# Designing a minibinder against a putative pterin-4-alpha-carbinolamine dehydratase

The target was a putative pterin-4-alpha-carbinolamine dehydratase from the Terrabacteria group.

Target sequence: MSDAADKNVLDDEQITEALAELPGWAHTEGALTFTAKCESAEAAIGLFDKIAAAAENANHHPDVLWSYNEITVDLSSHDVGGVTQRDTRLAKTISGLAEAAGAQVYDGQD

Starting binder sequence: SRLHGIDRLRFYANFAFSQNKKLRRKTQKKLKLLRSGKLSEKEVRKIALEILDAILASGIKSEEHKKWIREGAEEVIN

Folding the sequences together gives this model.
């Protein structure tokens, strides 16, 4: 049974409230964005492996770019054209995976 | 669903082609066409298989990831 709230596009105030619990994530152009700096390229690939498993389990897939030891994640719900609770929920999971991997999170500073 | 398969392929393609901006851009264009609903079934199959082949050729080692990537392509085609 699907949760109807999972398809509701969050407004800016709701996203701001969600970001209070998501250190390192920023809201830009309709997506949540996060960058993690791992100890090595090998560790970054390991983090990607765990993100892939989480995405498959959630049936919700972010956009991920990799550059050497950095993983950049972009989350939005393309089916409804915005950020939904699916995005904020998966963002929380990804934050935990990055922390468990010992990654340093770029906080976006702006 | 086809949209789910497109999202899975996009996820793996973006990672696989992170260091190849031209191929990543080309692949994103193909994914946008698939999402548009404007393609025939034969065109969908051709493009989905092109994306699948490109991702697999990038050197992904994980058999589990390869399985998920193939499933994504099948969801687009079927």
């Amino acid at each position: 049974m699907s949760d109807a709230a999972d398809k509701n596009v969050l407004d800016d105030e709701q996203i701001t409230e969600a970001l209070a619990e998501l250190p390192g994530w920023a809201h830009t152009e309709g997506a949540l964005t996060f960058t993690a700096k791992c100890e090595s390229a090998e560790a970054a690939i390991g983090l990607f492996d765990k993100i892939a498993a989480a995405a498959e389990n959630a049936n919700h897939h972010p956009d991920v770019l990799w550059s050497y030891n950095e993983i950049t994640v972009d989350l939005s719900s393309h089916d409804v054209g915005g950020v939904t609770q699916r995005d904020t929920r998966l963002a929380k999971t990804i934050s935990g995976l990055a922390e468990a991997a010992g990654a340093q999170v770029y906080d976006g500073q702006d | 669903s086809r949209l789910h398969g497109i999202d899975r392929l996009r996820f793996y393609a973006n990672f696989a082609f992170s260091q190849n901006k031209k191929l990543r851009r080309k692949t994103q264009k193909k994914l946008k066409l698939l999402r548009s609903g404007k393609l025939s079934e034969k065109e969908v199959r051709k493009i989905a298989l092109e994306i699948l082949d490109a991702i697999l050729a990038s050197g992904i080692k994980s058999e589990e990831h390869k399985k998920w990537i193939r499933e994504g392509a099948e969801e687009v085609i079927n």

The structures and outcomes here are all computed predictions, with no measured affinities behind them.

1. Valine in place of His65, in the binder's fourth helix, was predicted to weaken binding sharply relative to the starting design, the initial reference. The histidine had rested against the target's Phe48, Asp49 and Ala52, and the variant could not be placed reliably. In this particular background, the shorter side chain may have left too little support there.

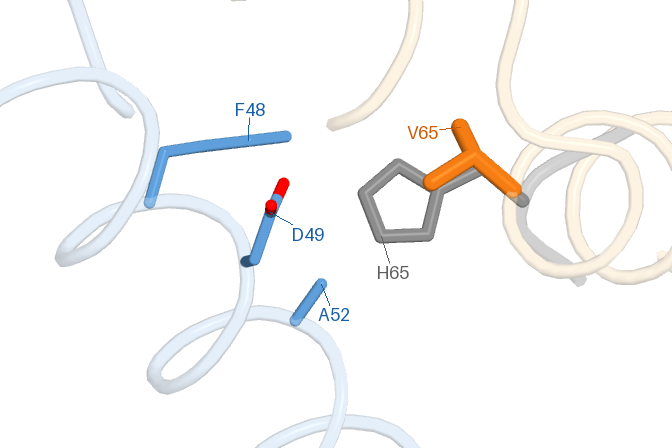
Valine in place of His65, overlaid on the earlier pose near target Phe48, Asp49 and Ala52, with the old side chain gray, the new one orange and target residues blue. In every panel, a dashed line is a polar contact in that particular model; the text goes by what most predictions agree on, which may be fewer bonds.

2. Proline in place of Ser18, in the loop after the binder's first helix, underperformed in silico. It kept serine's packing against target Trp66 but lost the hydrogen bond to that residue's backbone. Binder Asn14, Phe15 and Gln19 also lost hydrogen bonds to the target, and new contacts from Leu3, His4 and Asp7 apparently did not compensate. Proline cannot donate a hydrogen bond, and its rigidity may have shifted the loop.

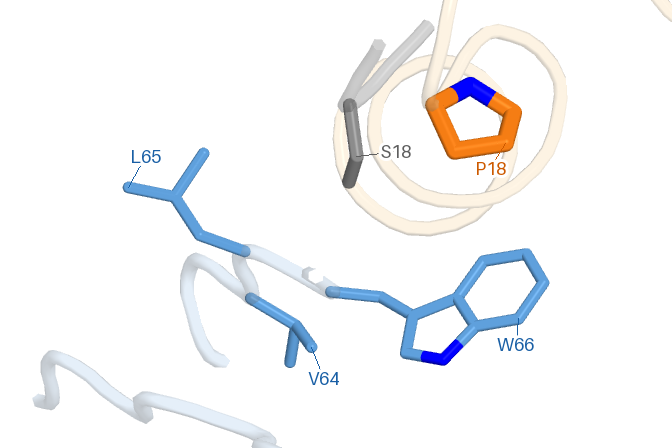
Proline in place of Ser18, beside target Val64, Leu65 and Trp66.

3. Asparagine in place of Phe11, in the binder's first helix, was expected to hurt badly. The ring had nestled among target Phe48, Ile51, Ala52, His61, Pro62 and Val64, whereas the variant had no dependable pose. A small polar amide was probably a poor filling for this largely hydrophobic pocket.

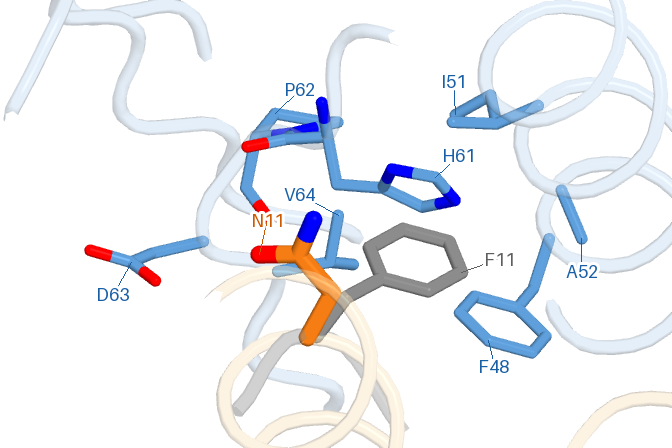
Asparagine in place of Phe11, overlaid on the earlier pose among target Phe48, Ile51, Ala52 and His61 through Val64.

4. Methionine in place of Trp68, in the binder's fourth helix, was predicted to destabilize the complex severely. Tryptophan had lain across Ala52, Ala53 and Glu56 on a target helix, and without it the binder's placement became uncertain. Alanines leave a shallow surface that a broad ring likely covered better than a slender, flexible chain could.

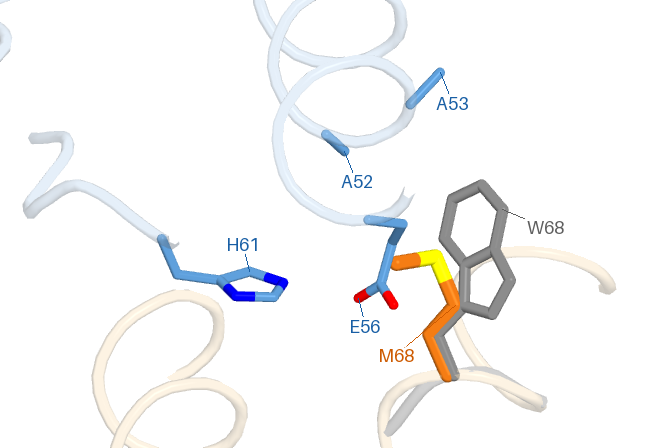
Methionine in place of Trp68, overlaid on the earlier pose near target Ala52, Ala53, Glu56 and His61.

5. With histidine in place of Arg8, in the binder's first helix, predicted binding weakened greatly. Both residues packed against target His61, but arginine's salt bridge to target Glu56 became a hydrogen bond. Histidine is shorter and usually neutral, which suggested that charge and reach mattered here.

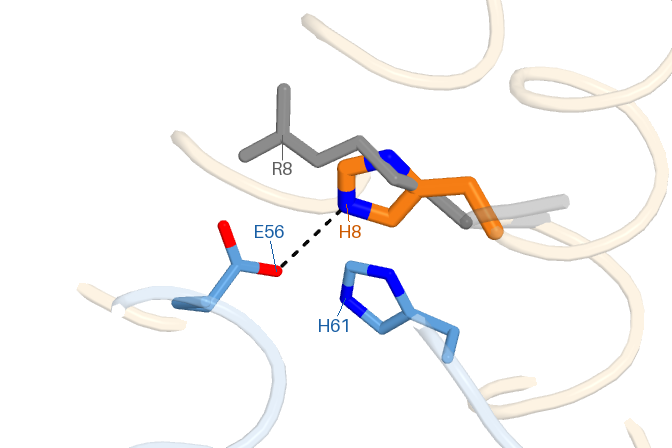
Histidine in place of Arg8, beside target Glu56 and His61.

6. Histidine in place of Asp7, also in the first helix, underperformed by a wide margin in silico. Aspartate had only grazed target His61 and His78. The new ring packed against His78, but binder Phe15 lost its backbone hydrogen bond to target Val64. The added bulk may have nudged the helix out of position.

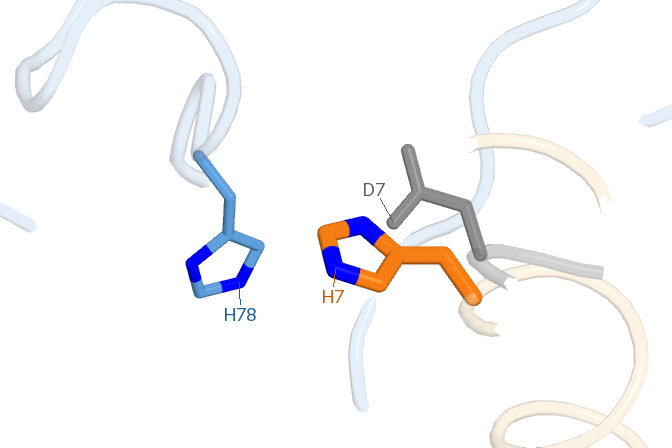
Histidine in place of Asp7, beside target His78.

7. Tryptophan in place of the binder's Ser18 left predicted binding about unchanged, and the reference stayed. The same hydrogen bonds disappeared as with proline, but the large ring packed against target Tyr68 as well as Trp66. Binder Leu3 and His4 also gained contacts. The extra packing may have repaid the polar losses in a way proline could not.

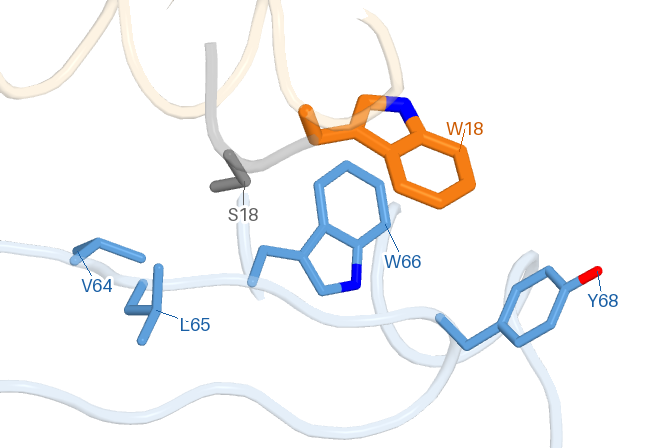
Tryptophan in place of Ser18, beside target Val64, Leu65, Trp66 and Tyr68.

8. Proline in place of Asn14, in the binder's first helix, was expected to hurt considerably. Asparagine had hydrogen-bonded to target Asp63, and the variant found no convincing pose. Beyond removing that bond, proline probably distorted the helix next to Phe15, which packed against target Phe48 and Trp66.

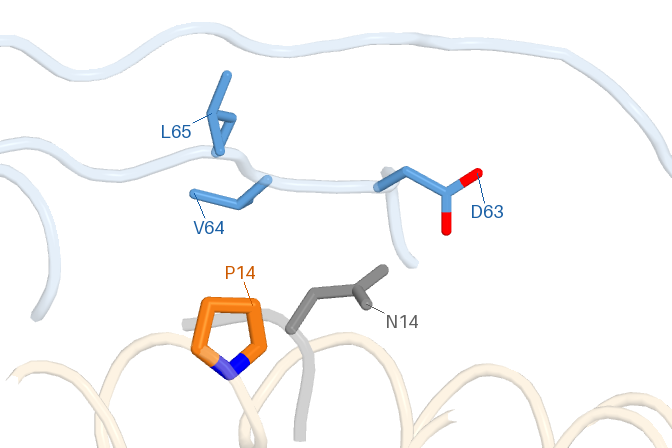
Proline in place of Asn14, near target Asp63, Val64 and Leu65.

9. Lysine in place of Leu33, in the binder's second helix, was predicted to strengthen binding, and this variant became the reference. Neither residue touched the target consistently. The only new interface feature was binder Glu71 lying near target Glu56, a normally unfavorable pairing of like charges, so the contacts did not explain the gain.

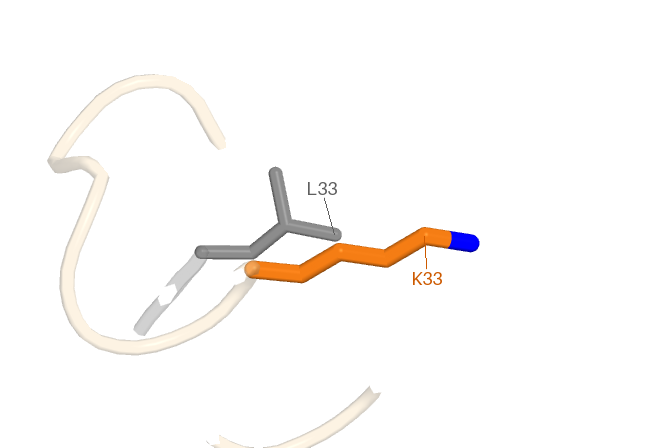
Lysine in place of Leu33, with no target residue close enough to draw.

10. Leucine in place of Arg10, in the binder's first helix, was predicted to destabilize the complex markedly against the new reference. Arginine had packed against target Asp63 and His78, forming a salt bridge with the former and a hydrogen bond with the latter. Leucine kept only the packing against Asp63, probably leaving that carboxylate short of a charged partner.

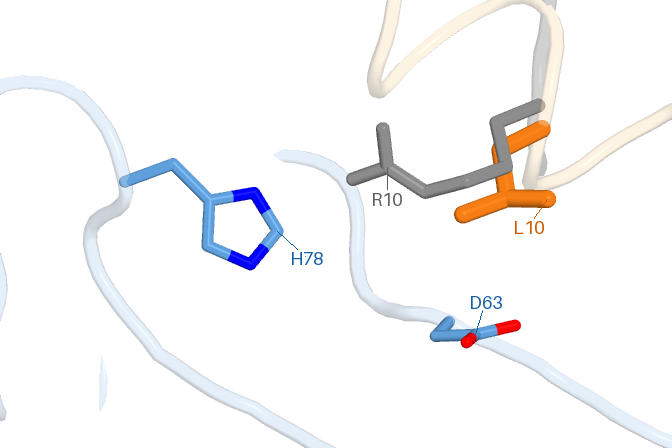
Leucine in place of Arg10, beside target Asp63 and His78.

11. Phenylalanine in place of Leu3, near the start of the binder's first helix, underperformed heavily in silico. Neither side chain made a lasting contact with the target, so the interface offered no explanation. An effect on the binder's own packing was one possibility.

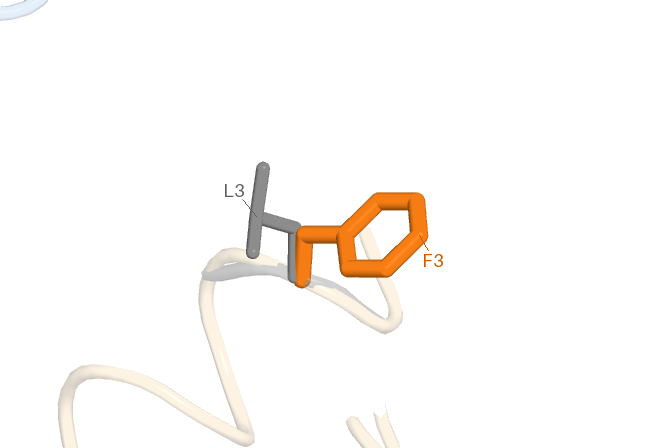
Phenylalanine in place of Leu3, with the old binder overlaid on the new pose and no target residue close enough to draw.

12. Glutamate in place of His4, in the same helix, was expected to help, and it joined Lys33 in the reference. Histidine had both packed against and hydrogen-bonded to Asn59 in a target loop, while glutamate kept just the hydrogen bond. The ring's packing thus seemed dispensable. Negative charge often steadies the beginning of a helix, though the contacts alone did not account for the gain.

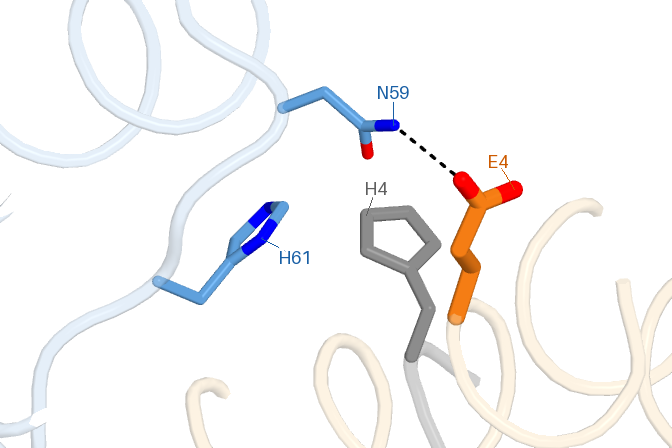
Glutamate in place of His4, near target Asn59 and His61.

13. Aspartate in place of Glu41, in the binder's third helix, performed much like the reference in silico and was not kept. Neither residue engaged the target steadily. The swap preserved the charge and merely shortened the side chain, which this position apparently tolerated.

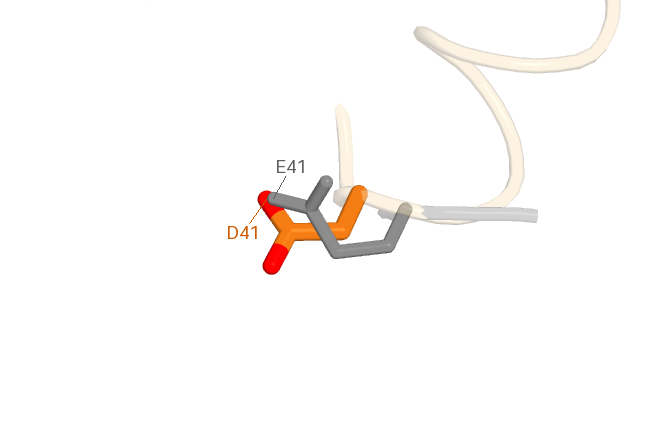
Aspartate in place of Glu41, with no target residue close enough to draw.

14. Histidine in place of Arg8, now in a binder carrying Glu4 and Lys33, was again predicted to weaken binding sharply. The reference arginine still paired with target Glu56 and leaned on His61, but this time the variant had no trustworthy pose. The repeated loss supported the inference that this site needed a long, positive side chain.

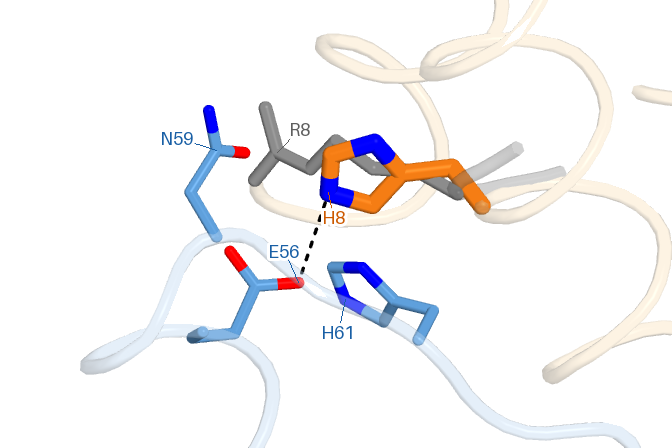
Histidine in place of Arg8, near target Glu56, Asn59 and His61.

15. Valine in place of His65, also alongside Glu4 and Lys33, outperformed the reference in silico and was carried forward. Here histidine had touched target Phe48 and Asp49 but no longer Ala52, and valine touched only Asp49. Binder Tyr12 gained packing against Ala52, while Arg10 exchanged its contacts with target His78 for a hydrogen bond to the backbone of His61. The smaller residue may have let the binder settle differently. Since the same swap had been expected to hurt in the starting design, its effect appeared to depend on the rest of the sequence.

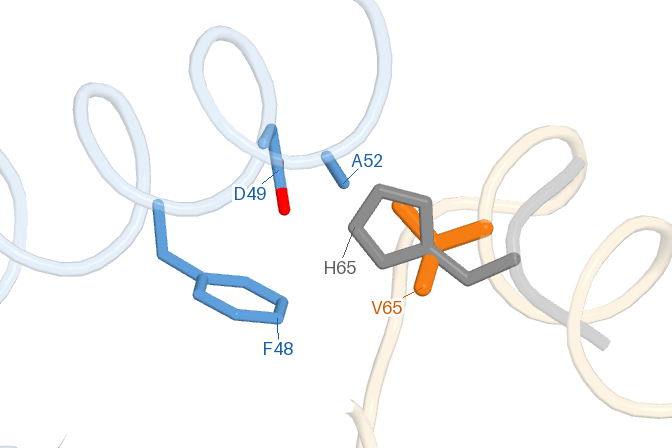
Valine in place of His65, near target Phe48, Asp49 and Ala52.

16. Aspartate in place of Gln19, in the loop after the binder's first helix, was predicted to destabilize the complex greatly. Glutamine had hydrogen-bonded to the backbone of target Trp66, and the variant's pose was unreliable. That bond had been lost without a net penalty in the Trp18 variant, so aspartate's negative charge, brought near an acidic target, may also have contributed.

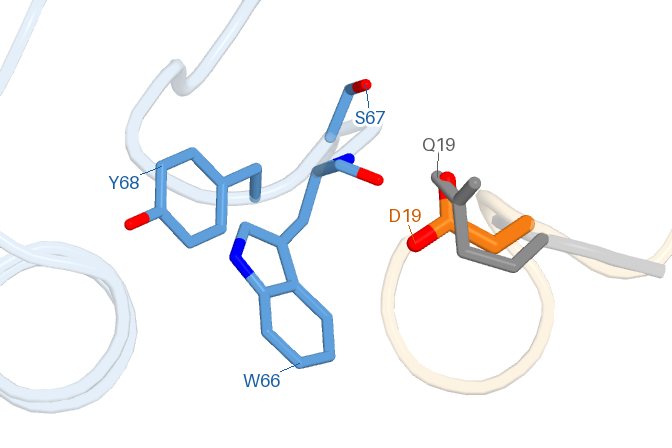
Aspartate in place of Gln19, overlaid on the earlier pose near target Trp66, Ser67 and Tyr68.

The best design carried glutamate in place of His4, lysine in place of Leu33 and valine in place of His65. It far outperformed the starting design in silico, with a confidently modelled interface.

Final binder sequence: SRLEGIDRLRFYANFAFSQNKKLRRKTQKKLKKLRSGKLSEKEVRKIALEILDAILASGIKSEEVKKWIREGAEEVIN

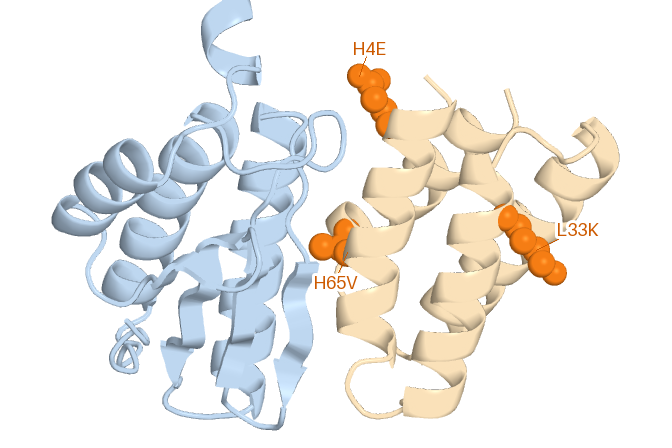
The whole final complex, with the target pale blue, the binder pale orange and the side chains that differ from the start as orange spheres.

Against this target, the predictions favored large aromatic side chains on the hydrophobic surface: binder Phe11 in the pocket around target Phe48, Ile51 and Val64, and binder Trp68 across target Ala52 and Ala53. Binder Tyr12 and Phe15 added to this packing but were never varied. Long, positive side chains were favored opposite the target's acids, with Arg8 meeting Glu56 and Arg10 meeting Asp63.

Along the target strand from Asp63 to Trp66, the models favored keeping the neutral hydrogen-bonding residues Asn14, Ser18 and Gln19 of the binder, although tryptophan was tolerated at position 18. Glutamate was preferred at binder position 4, facing target Asn59, and lysine at position 33, away from the interface. Valine at position 65 was favored only once both were present.

The predictions argued against giving up the rings at binder positions 11 and 68 or the charges at 8 and 10. They also disfavored proline at 14 or 18, aspartate at 19, and bulkier rings at 3 or 7, even though those two positions had little or no contact with the target.